Designing a minibinder for a Desulfobacterales potassium transporter

The target is a potassium transporter from Desulfobacterales, possibly just one domain of it.

Target sequence: MVFWILGGGRFGSIAARRLRKREPDAHITIVDSDPEVFCESKEQVDTVVEEGIAFLERNLDDKSRPDWIVATIPVHVAFEWICSTLSDHEVLPLPVPENLFLLLPNSMWGKKGELYVSQADFLCPDNCPEPFDKCFVTGKPRKTEMYRGLEQLKLPEYRSIVIRSHQLAPGVGGYPPSALLSARKEIAEKEGRVLVSTACRCQGVVHACEIRKKV

Starting binder: MTEEELLEWARKNPKEGKAFSENMLNGIPFVVMMYADDPEKLKKYQKAFEIADKILDIVEEEQQ

Here is the predicted structure of the unmutated complex.
Amino acid sequence: MVFWILGGGRFGSIAARRLRKREPDAHITIVDSDPEVFCESKEQVDTVVEEGIAFLERNLDDKSRPDWIVATIPVHVAFEWICSTLSDHEVLPLPVPENLFLLLPNSMWGKKGELYVSQADFLCPDNCPEPFDKCFVTGKPRKTEMYRGLEQLKLPEYRSIVIRSHQLAPGVGGYPPSALLSARKEIAEKEGRVLVSTACRCQGVVHACEIRKKV
Amino acid sequence: MTEEELLEWARKNPKEGKAFSENMLNGIPFVVMMYADDPEKLKKYQKAFEIADKILDIVEEEQQ
Repeated sequence: MVFWILGGGRFGSIAARRLRKREPDAHITIVDSDPEVFCESKEQVDTVVEEGIAFLERNLDDKSRPDWIVATIPVHVAFEWICSTLSDHEVLPLPVPENLFLLLPNSMWGKKGELYVSQADFLCPDNCPEPFDKCFVTGKPRKTEMYRGLEQLKLPEYRSIVIRSHQLAPGVGGYPPSALLSARKEIAEKEGRVLVSTACRCQGVVHACEIRKKV
Repeated sequence: MTEEELLEWARKNPKEGKAFSENMLNGIPFVVMMYADDPEKLKKYQKAFEIADKILDIVEEEQQ
């Protein structure tokens, strides 16, 4: 299996280590703009010195495709990549509507109007959930996985586009290139307001934007 | 609780230790985004994730 890990810092190192334990024969490429992060690499990985979104811009539309993309950099990779590669459209960032903050579980505002959501509290280990099939706060079975709930959002002025993050290993979320390509294609089909989310079973990030065709 | 106390707890409670560490580690992709502009809070989470990673190693070694 072929993996692209965006980010080579402490979080990218954990991801590479956990992937290697699960996939001993995996081909792993780590991408980071700081060459100093590669001086201590202990995993058998290929390295690329490049900014992660720029790397995706250069490589993702070509025939060179991984099985999985793993984001460990401090940006919403799917949203940033879509914004930077919709060449025939303007993407105008918007804050997520406030009613979603009230509707979605354990929601927290980001500094640029994005929304972080979770079936469990994002706080420190003191709020650690019981077995993963139950919500720690309520003790009840989970009603809907986070990515499904976001897919099913009914918000009159918005289309909801979701990239599912798959749990490839502990601390390792990833999606196939086809998920990004499909999301971009779907976004480009129609002008208007869009929610762009990346989410696993338990957690997610939501960005809002308006899509306009360039004149 | 100290790091050493958490590691010892995990040795004595491997199922709970596994659940705790996996849930902590699964927060990494979102915590990185949430606190991108707060390096002091990121450092605290980095320490918590490193401890969770050690706990998971301990639990996995016991299963071997």

Every structure and binding change described here is a computational prediction rather than an experimental observation.

1. M24V+V32L+A36W alters binder Val32, which rests against target Phe11, Ile73 and Pro74, along with Ala36, which grazes Pro74, and Met24, which has no steady partner. This mutant is predicted to fall far short of the starting design, which remains the running best. No reliable bound structure emerges. Crowding near target Pro74 is one possible cause.

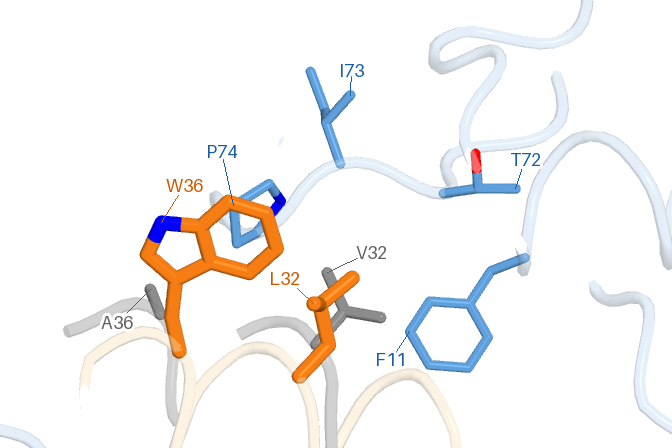
V32L and A36W near target Phe11, Ile73 and Pro74, with old side chains gray, new ones orange and target residues blue. Throughout, dashed lines are the polar contacts of just the one model drawn; the text counts only contacts that most of the models share.

2. V32F+M33F+M34D changes consecutive residues in the binder's second helix. Val32 touches target Phe11, Met33 the Pro74 to His76 loop and Tyr116, and Met34 touches Met108, Tyr116 and Phe122. Calculations indicate that the swaps strongly disfavor complex formation. The model cannot place the binder with certainty. Putting a charge among Met34's hydrophobic partners is probably costly, and the new rings may also fit poorly.

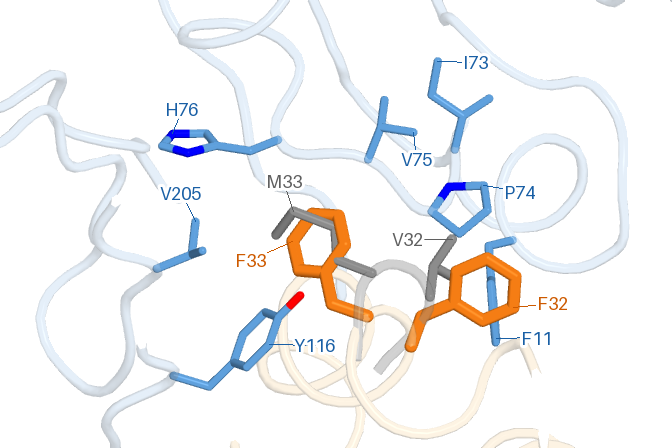
M33F and V32F with target Phe11, Val75 and Tyr116.

3. F20H+L25F+E60R replaces the binder residues that touch target Cys128 (Phe20) and Pro170 (Leu25) and form salt bridges with Arg18 and Lys21 (Glu60). In their presence, predicted binding is greatly diminished, with no dependable pose. Arg60 would face like charges, a plausible but unisolated cause.

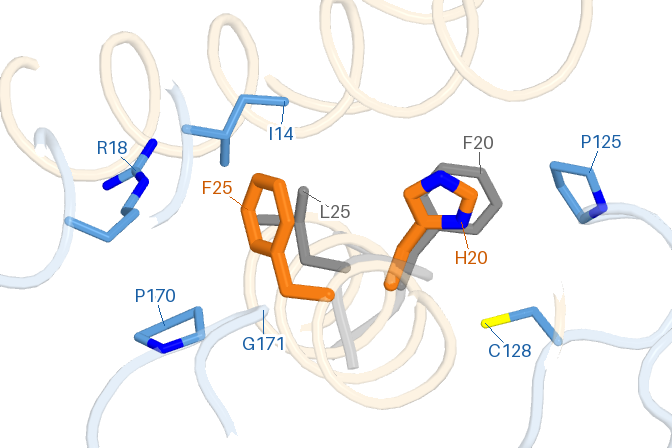
L25F and F20H, overlaid on the earlier design's pose, near target Cys128 and Pro170.

4. N23E+G27Y changes binder Asn23, which has no lasting contact, and Gly27, which just reaches target Gln203. As a result, modelled affinity decreases. Glu23 forms a salt bridge with target Arg142 and Tyr27 meets Ala120, Phe122 and Gln203, but the binder shifts. Making room for the ring may cost more than these contacts return.

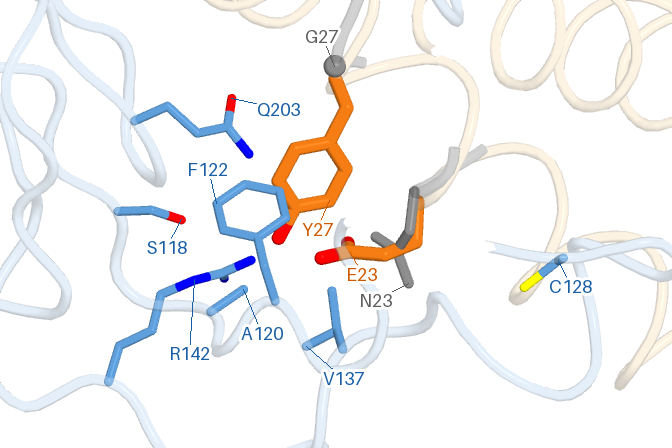
G27Y and N23E with target Phe122, Arg142 and Gln203.

5. M34K+Q46H+D53R involves binder Met34 in its hydrophobic patch, Gln46 against target Arg10 and Phe11, and Asp53, which pairs with target Arg17 and Arg18. The mutant is predicted to underperform the running best by a wide margin, and its placement is uncertain. Arg53 likely turns attraction into repulsion, while Lys34 again brings charge to a greasy site.

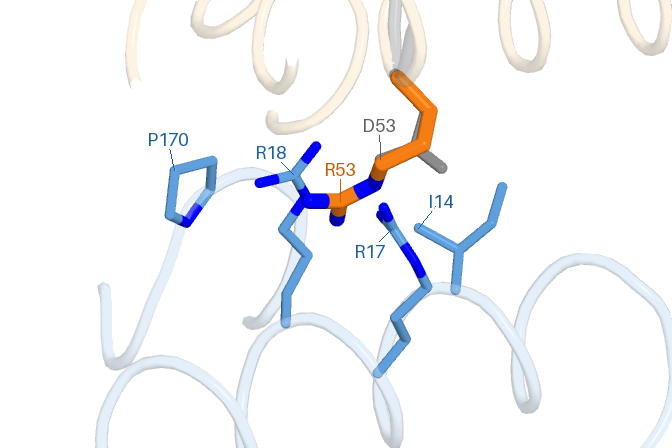
D53R, overlaid on the earlier design's pose, beside target Arg17 and Arg18.

6. E22D+L25E alters two binder residues that lean on target Pro170. Calculations indicate that the pair heavily disfavors association, and no trustworthy complex forms. A proline ring offers a nonpolar surface, which probably suits leucine better than a carboxylate.

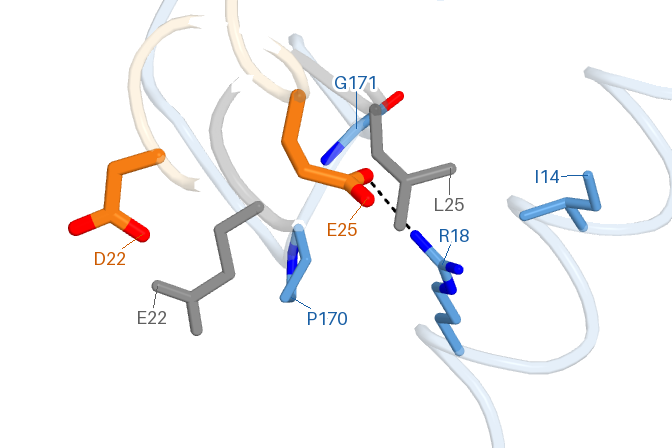
L25E and E22D near target Pro170 and Gly171.

7. F30R+V32L replaces binder Phe30, which lies along target Gln203, Gly204 and Val205, and Val32, beside Phe11. With these swaps, binding appears diminished in the model. The binder shifts, Arg30 leaves that surface for target Ser118, and binder Met34 loses Tyr116. Leu32 keeps valine's partners and adds Thr72, so arginine seems the likelier culprit.

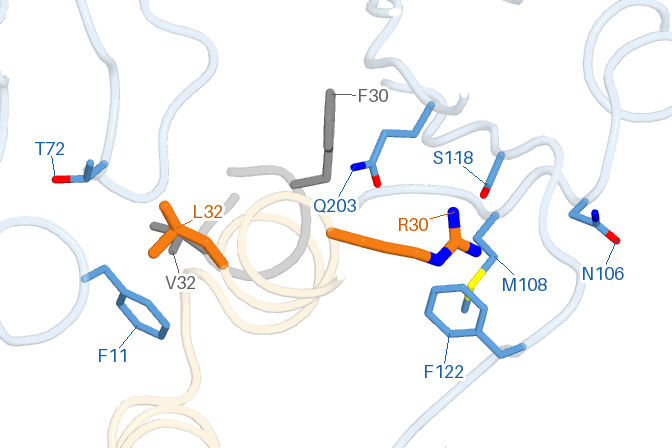
F30R and V32L with target Phe11, Thr72 and Ser118.

8. G27Q+V32I+M33I changes binder Gly27 near target Gln203, Val32 at Phe11 and Ile73, and Met33 at Val75 and Tyr116. Predicted affinity increases, and all three swaps enter the running best. Gln27 reaches target Phe122 and Leu123 and hydrogen-bonds to the Leu123 backbone. Ile32 gains Thr72 but loses Pro74, while Ile33 keeps a smaller footprint on Val75 and Tyr116. The new hydrogen bond is an appealing explanation, though the credit cannot be divided.

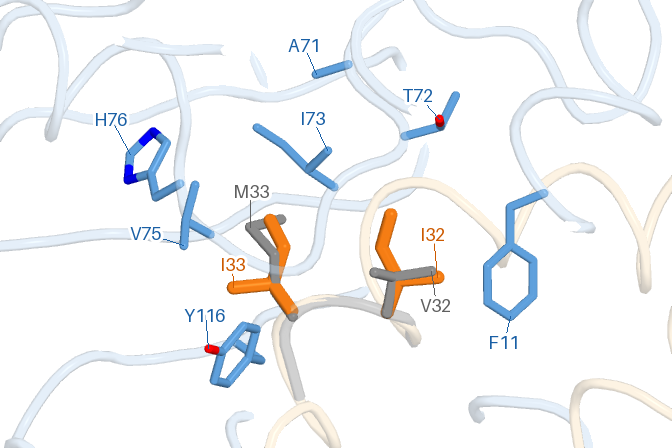
M33I and V32I with target Phe11, Thr72, Val75 and Tyr116.

9. E22V+I33N replaces binder Glu22, against target Pro170, and Ile33, against Val75 and Tyr116. The mutant is expected to perform far below the running best. Val22 loses its partner. Asn33 hydrogen-bonds to the target's Val75 backbone, but binder Phe30 slips off Cys200, Gly204 and Val205. The new bond may not repay the cost of stripping water from an amide.

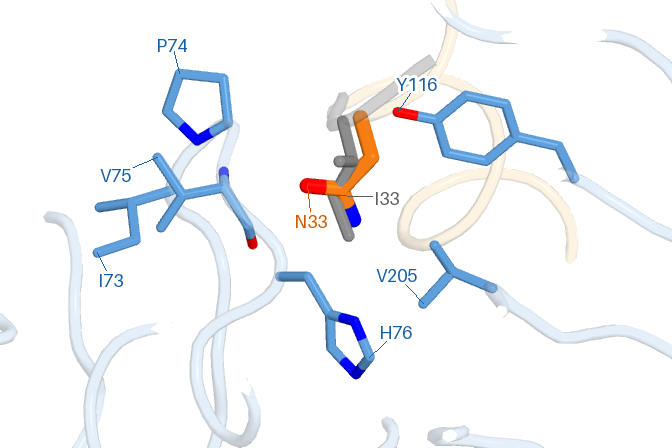
I33N among target Val75, His76 and Tyr116.

10. I28T+E60D shortens binder Ile28, which touches target Phe11 and Ile14, and Glu60, which bridges to Arg18 and Lys21. Calculations indicate that this disfavors complex formation. Thr28 loses Ile14 and Asp60 loses Arg18, suggesting that reach matters even when the charge is preserved.

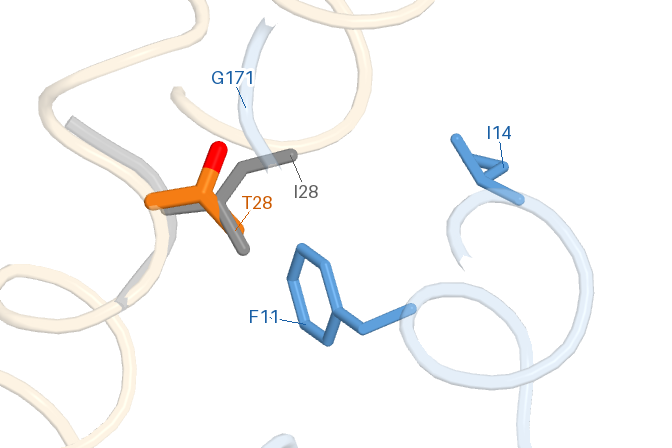
I28T beside target Phe11 and Ile14.

11. F30Q+A36K changes binder Phe30, on target Cys200 and Gln203 to Val205, and Ala36, at the edge of Pro74. Predicted binding appears essentially unaffected, and the running best stands. Gln30 hydrogen-bonds to the target backbone at Val117 and Gly204, and Lys36 lies against Pro74. These contacts may offset the lost ring, so position 30 need not be aromatic.

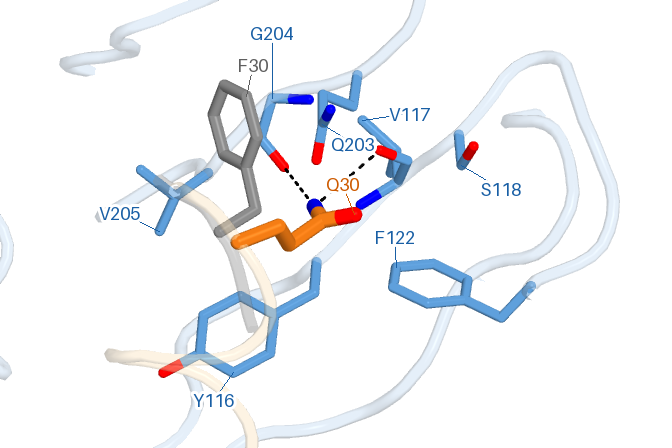
F30Q with target Val117, Gln203 and Gly204.

12. F20L+A36W alters binder Phe20, now against target Phe136, and Ala36, still skimming Pro74. Modelled affinity drops sharply. Leu20 retains Phe136 and Trp36 touches Pro74, so the contacts do not explain the loss. Trp36 also featured in mutant 1, which hints that this binder loop tolerates a large ring less well than a flexible lysine.

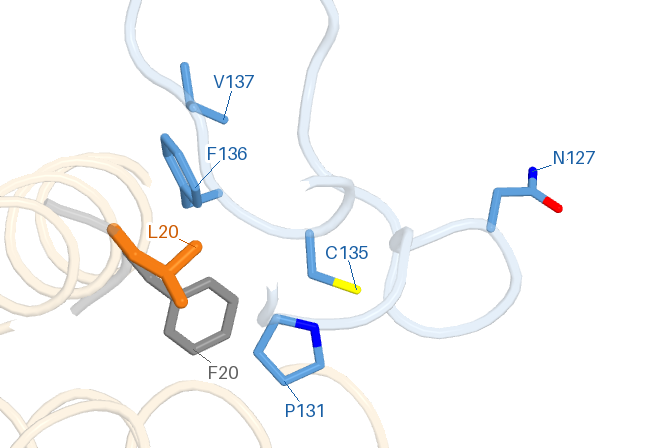
F20L near target Pro131 and Phe136.

13. I28M+K41A changes binder Ile28, on target Phe11 and Ile14, and Lys41, which has no regular target contact. The mutant is predicted to outperform the running best, and both swaps are carried forward. Met28 keeps those partners and extends to target Gly171, while Ala41 stays out of contact. Longer nonpolar reach would fit the loss seen with Thr28, although alanine could help by stabilizing its own helix.

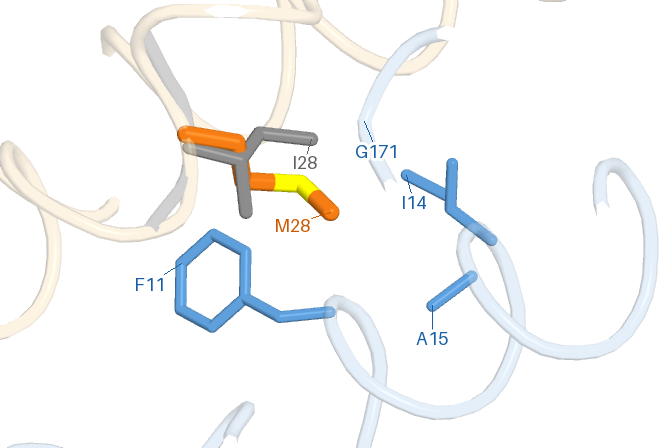
I28M with target Phe11, Ile14 and Gly171.

14. W9F+I32T+L42N involves binder Trp9, without a steady partner, Ile32, on target Phe11, Thr72 and Ile73, and Leu42, which brushes Phe11. Calculations indicate that the set disfavors binding. Phe9 finds target Phe132, but Thr32 trades Thr72 and Ile73 for Pro74, and Asn42 remains marginal. Added polarity around the Phe11 ring is a likely drawback.

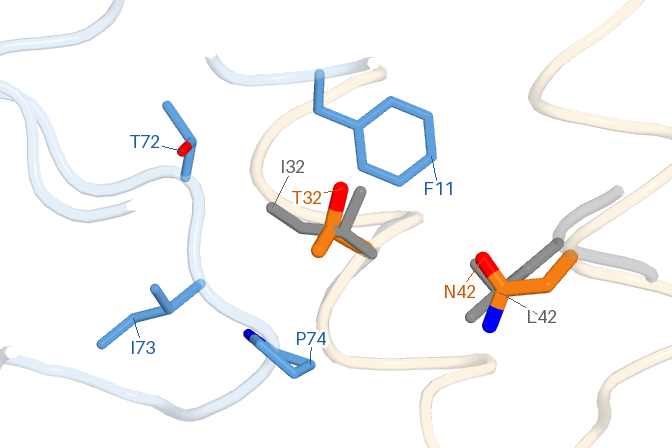
I32T and L42N around target Phe11, Ile73 and Pro74.

15. Q27Y+L42E+L56M replaces binder Gln27, hydrogen-bonded to target Leu123, Leu42, at the fringe of Phe11, and Leu56, against Arg18 and Pro170. In their presence, computed binding is much diminished. Tyr27 gives up the hydrogen bond and turns to target Gln203, Glu42 makes no steady contact, and Met56 keeps leucine's partners. Together with mutant 4, this suggests that tyrosine suits position 27 poorly.

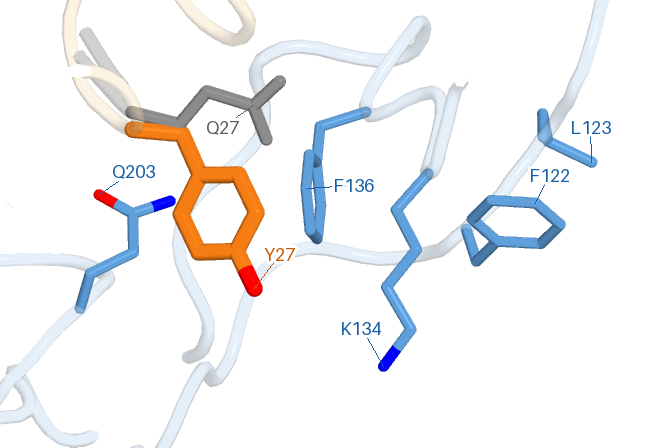
Q27Y with target Phe122, Leu123 and Gln203.

16. I32Y+Q46W+F49W enlarges binder Ile32, Gln46 and Phe49, all of which touch target Phe11. Predicted affinity holds, and the running best is unchanged. Tyr32 adds target Pro74, Trp46 keeps Arg10 and Phe11, and Trp49 loses contact. Extra bulk seems to bring no net benefit, but position 32 can evidently house a ring, so size alone is unlikely to explain Phe32's part in mutant 2.

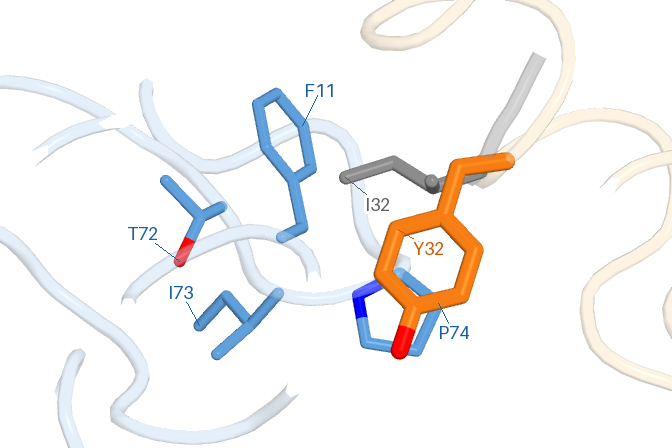
I32Y with target Phe11, Thr72, Ile73 and Pro74.

17. D37G+Y45F+F49V changes binder Asp37, loosely near target Lys111, Tyr45, which touches Pro125 and hydrogen-bonds to the Leu123 backbone, and Phe49, on Phe11. The mutant is predicted to beat the running best and takes its place with all three swaps. Phe45, lacking the hydroxyl, now meets target Phe11, Val49 stays on that ring, and Gly37 remains peripheral. Binder Val31 gains target Phe122, and binder Tyr35 gains Pro125. The smaller valine may leave room for Phe45 to settle.

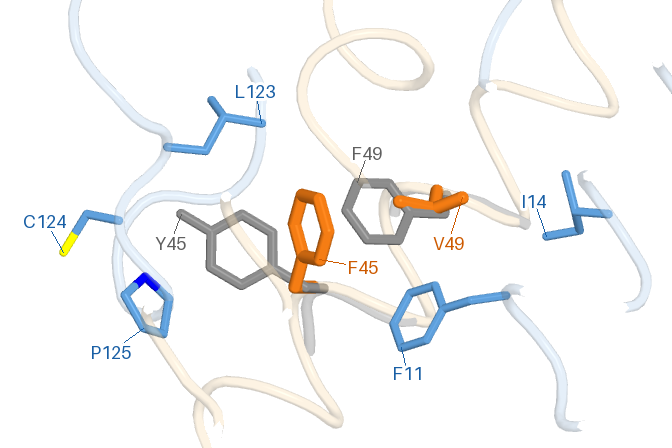
Y45F and F49V with target Phe11, Leu123 and Pro125.

18. V49F+D57A changes binder Val49, on target Phe11, and Asp57, which pairs with Arg17, Arg18 and Lys21. Calculations indicate that the swaps disfavor complex formation. Ala57 forfeits the salt bridges. Phe49 adds target Leu123, but binder Phe45 loses Phe11, as though the two binder rings compete for space. Either effect could explain the decline.

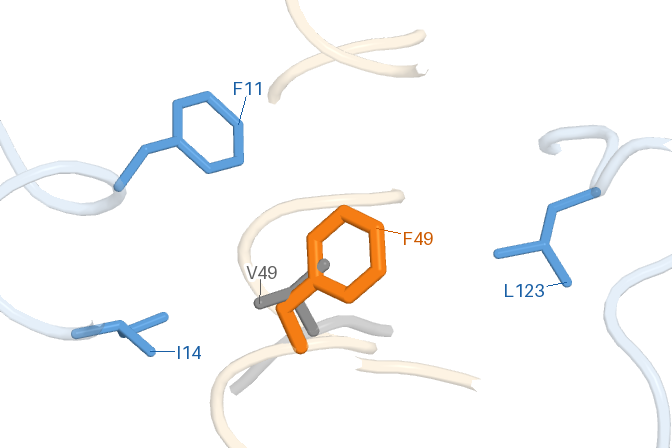
V49F with target Phe11, Ile14 and Leu123.

The overall best is mutant 17, which carries G27Q+I28M+V32I+M33I+D37G+K41A+Y45F+F49V. It is predicted to bind far better than the starting design, with a confidently modelled interface.

Final binder: MTEEELLEWARKNPKEGKAFSENMLNQMPFVIIMYAGDPEALKKFQKAVEIADKILDIVEEEQQ

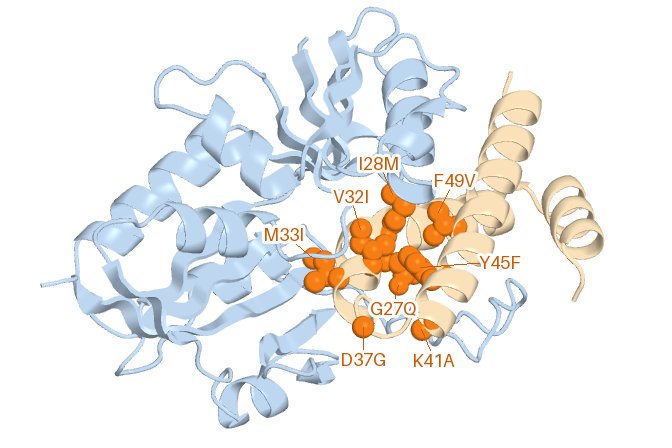
The final complex, with the target pale blue, the binder pale orange and side chains that differ from the start as orange spheres.

The predictions favor a largely nonpolar cluster around target Phe11, supplied by binder Met28, Ile32, Leu42, Phe45 and Val49. Fit seems to matter more than bulk, with reach at 28 and a small side chain at 49 when 45 is phenylalanine. They also favor hydrophobic Ile33 and Met34 against target Val75, Met108, Tyr116 and Phe122, Leu25 against Pro170, and Phe20 against Phe136. Binder position 30 accepts phenylalanine or a hydrogen-bonding glutamine near target Gly204.

For polar contacts, the predictions favor binder Asn26 and Gln27 bonding to the target backbone at Gly171 and Leu123. They also favor an acidic face on the third helix, where binder Glu50, Asp53, Asp57 and Glu60 meet target Arg10, Arg17, Arg18 and Lys21.

The swaps to avoid, with the caveat that each was tested alongside others, are those that reverse, remove or shorten those acids, put charge at binder positions 25, 30 or 34, or make 28, 32, 33 or 42 small and polar or acidic. Tyrosine at 27 and tryptophan at 36 also appear only in mutants predicted to bind more weakly.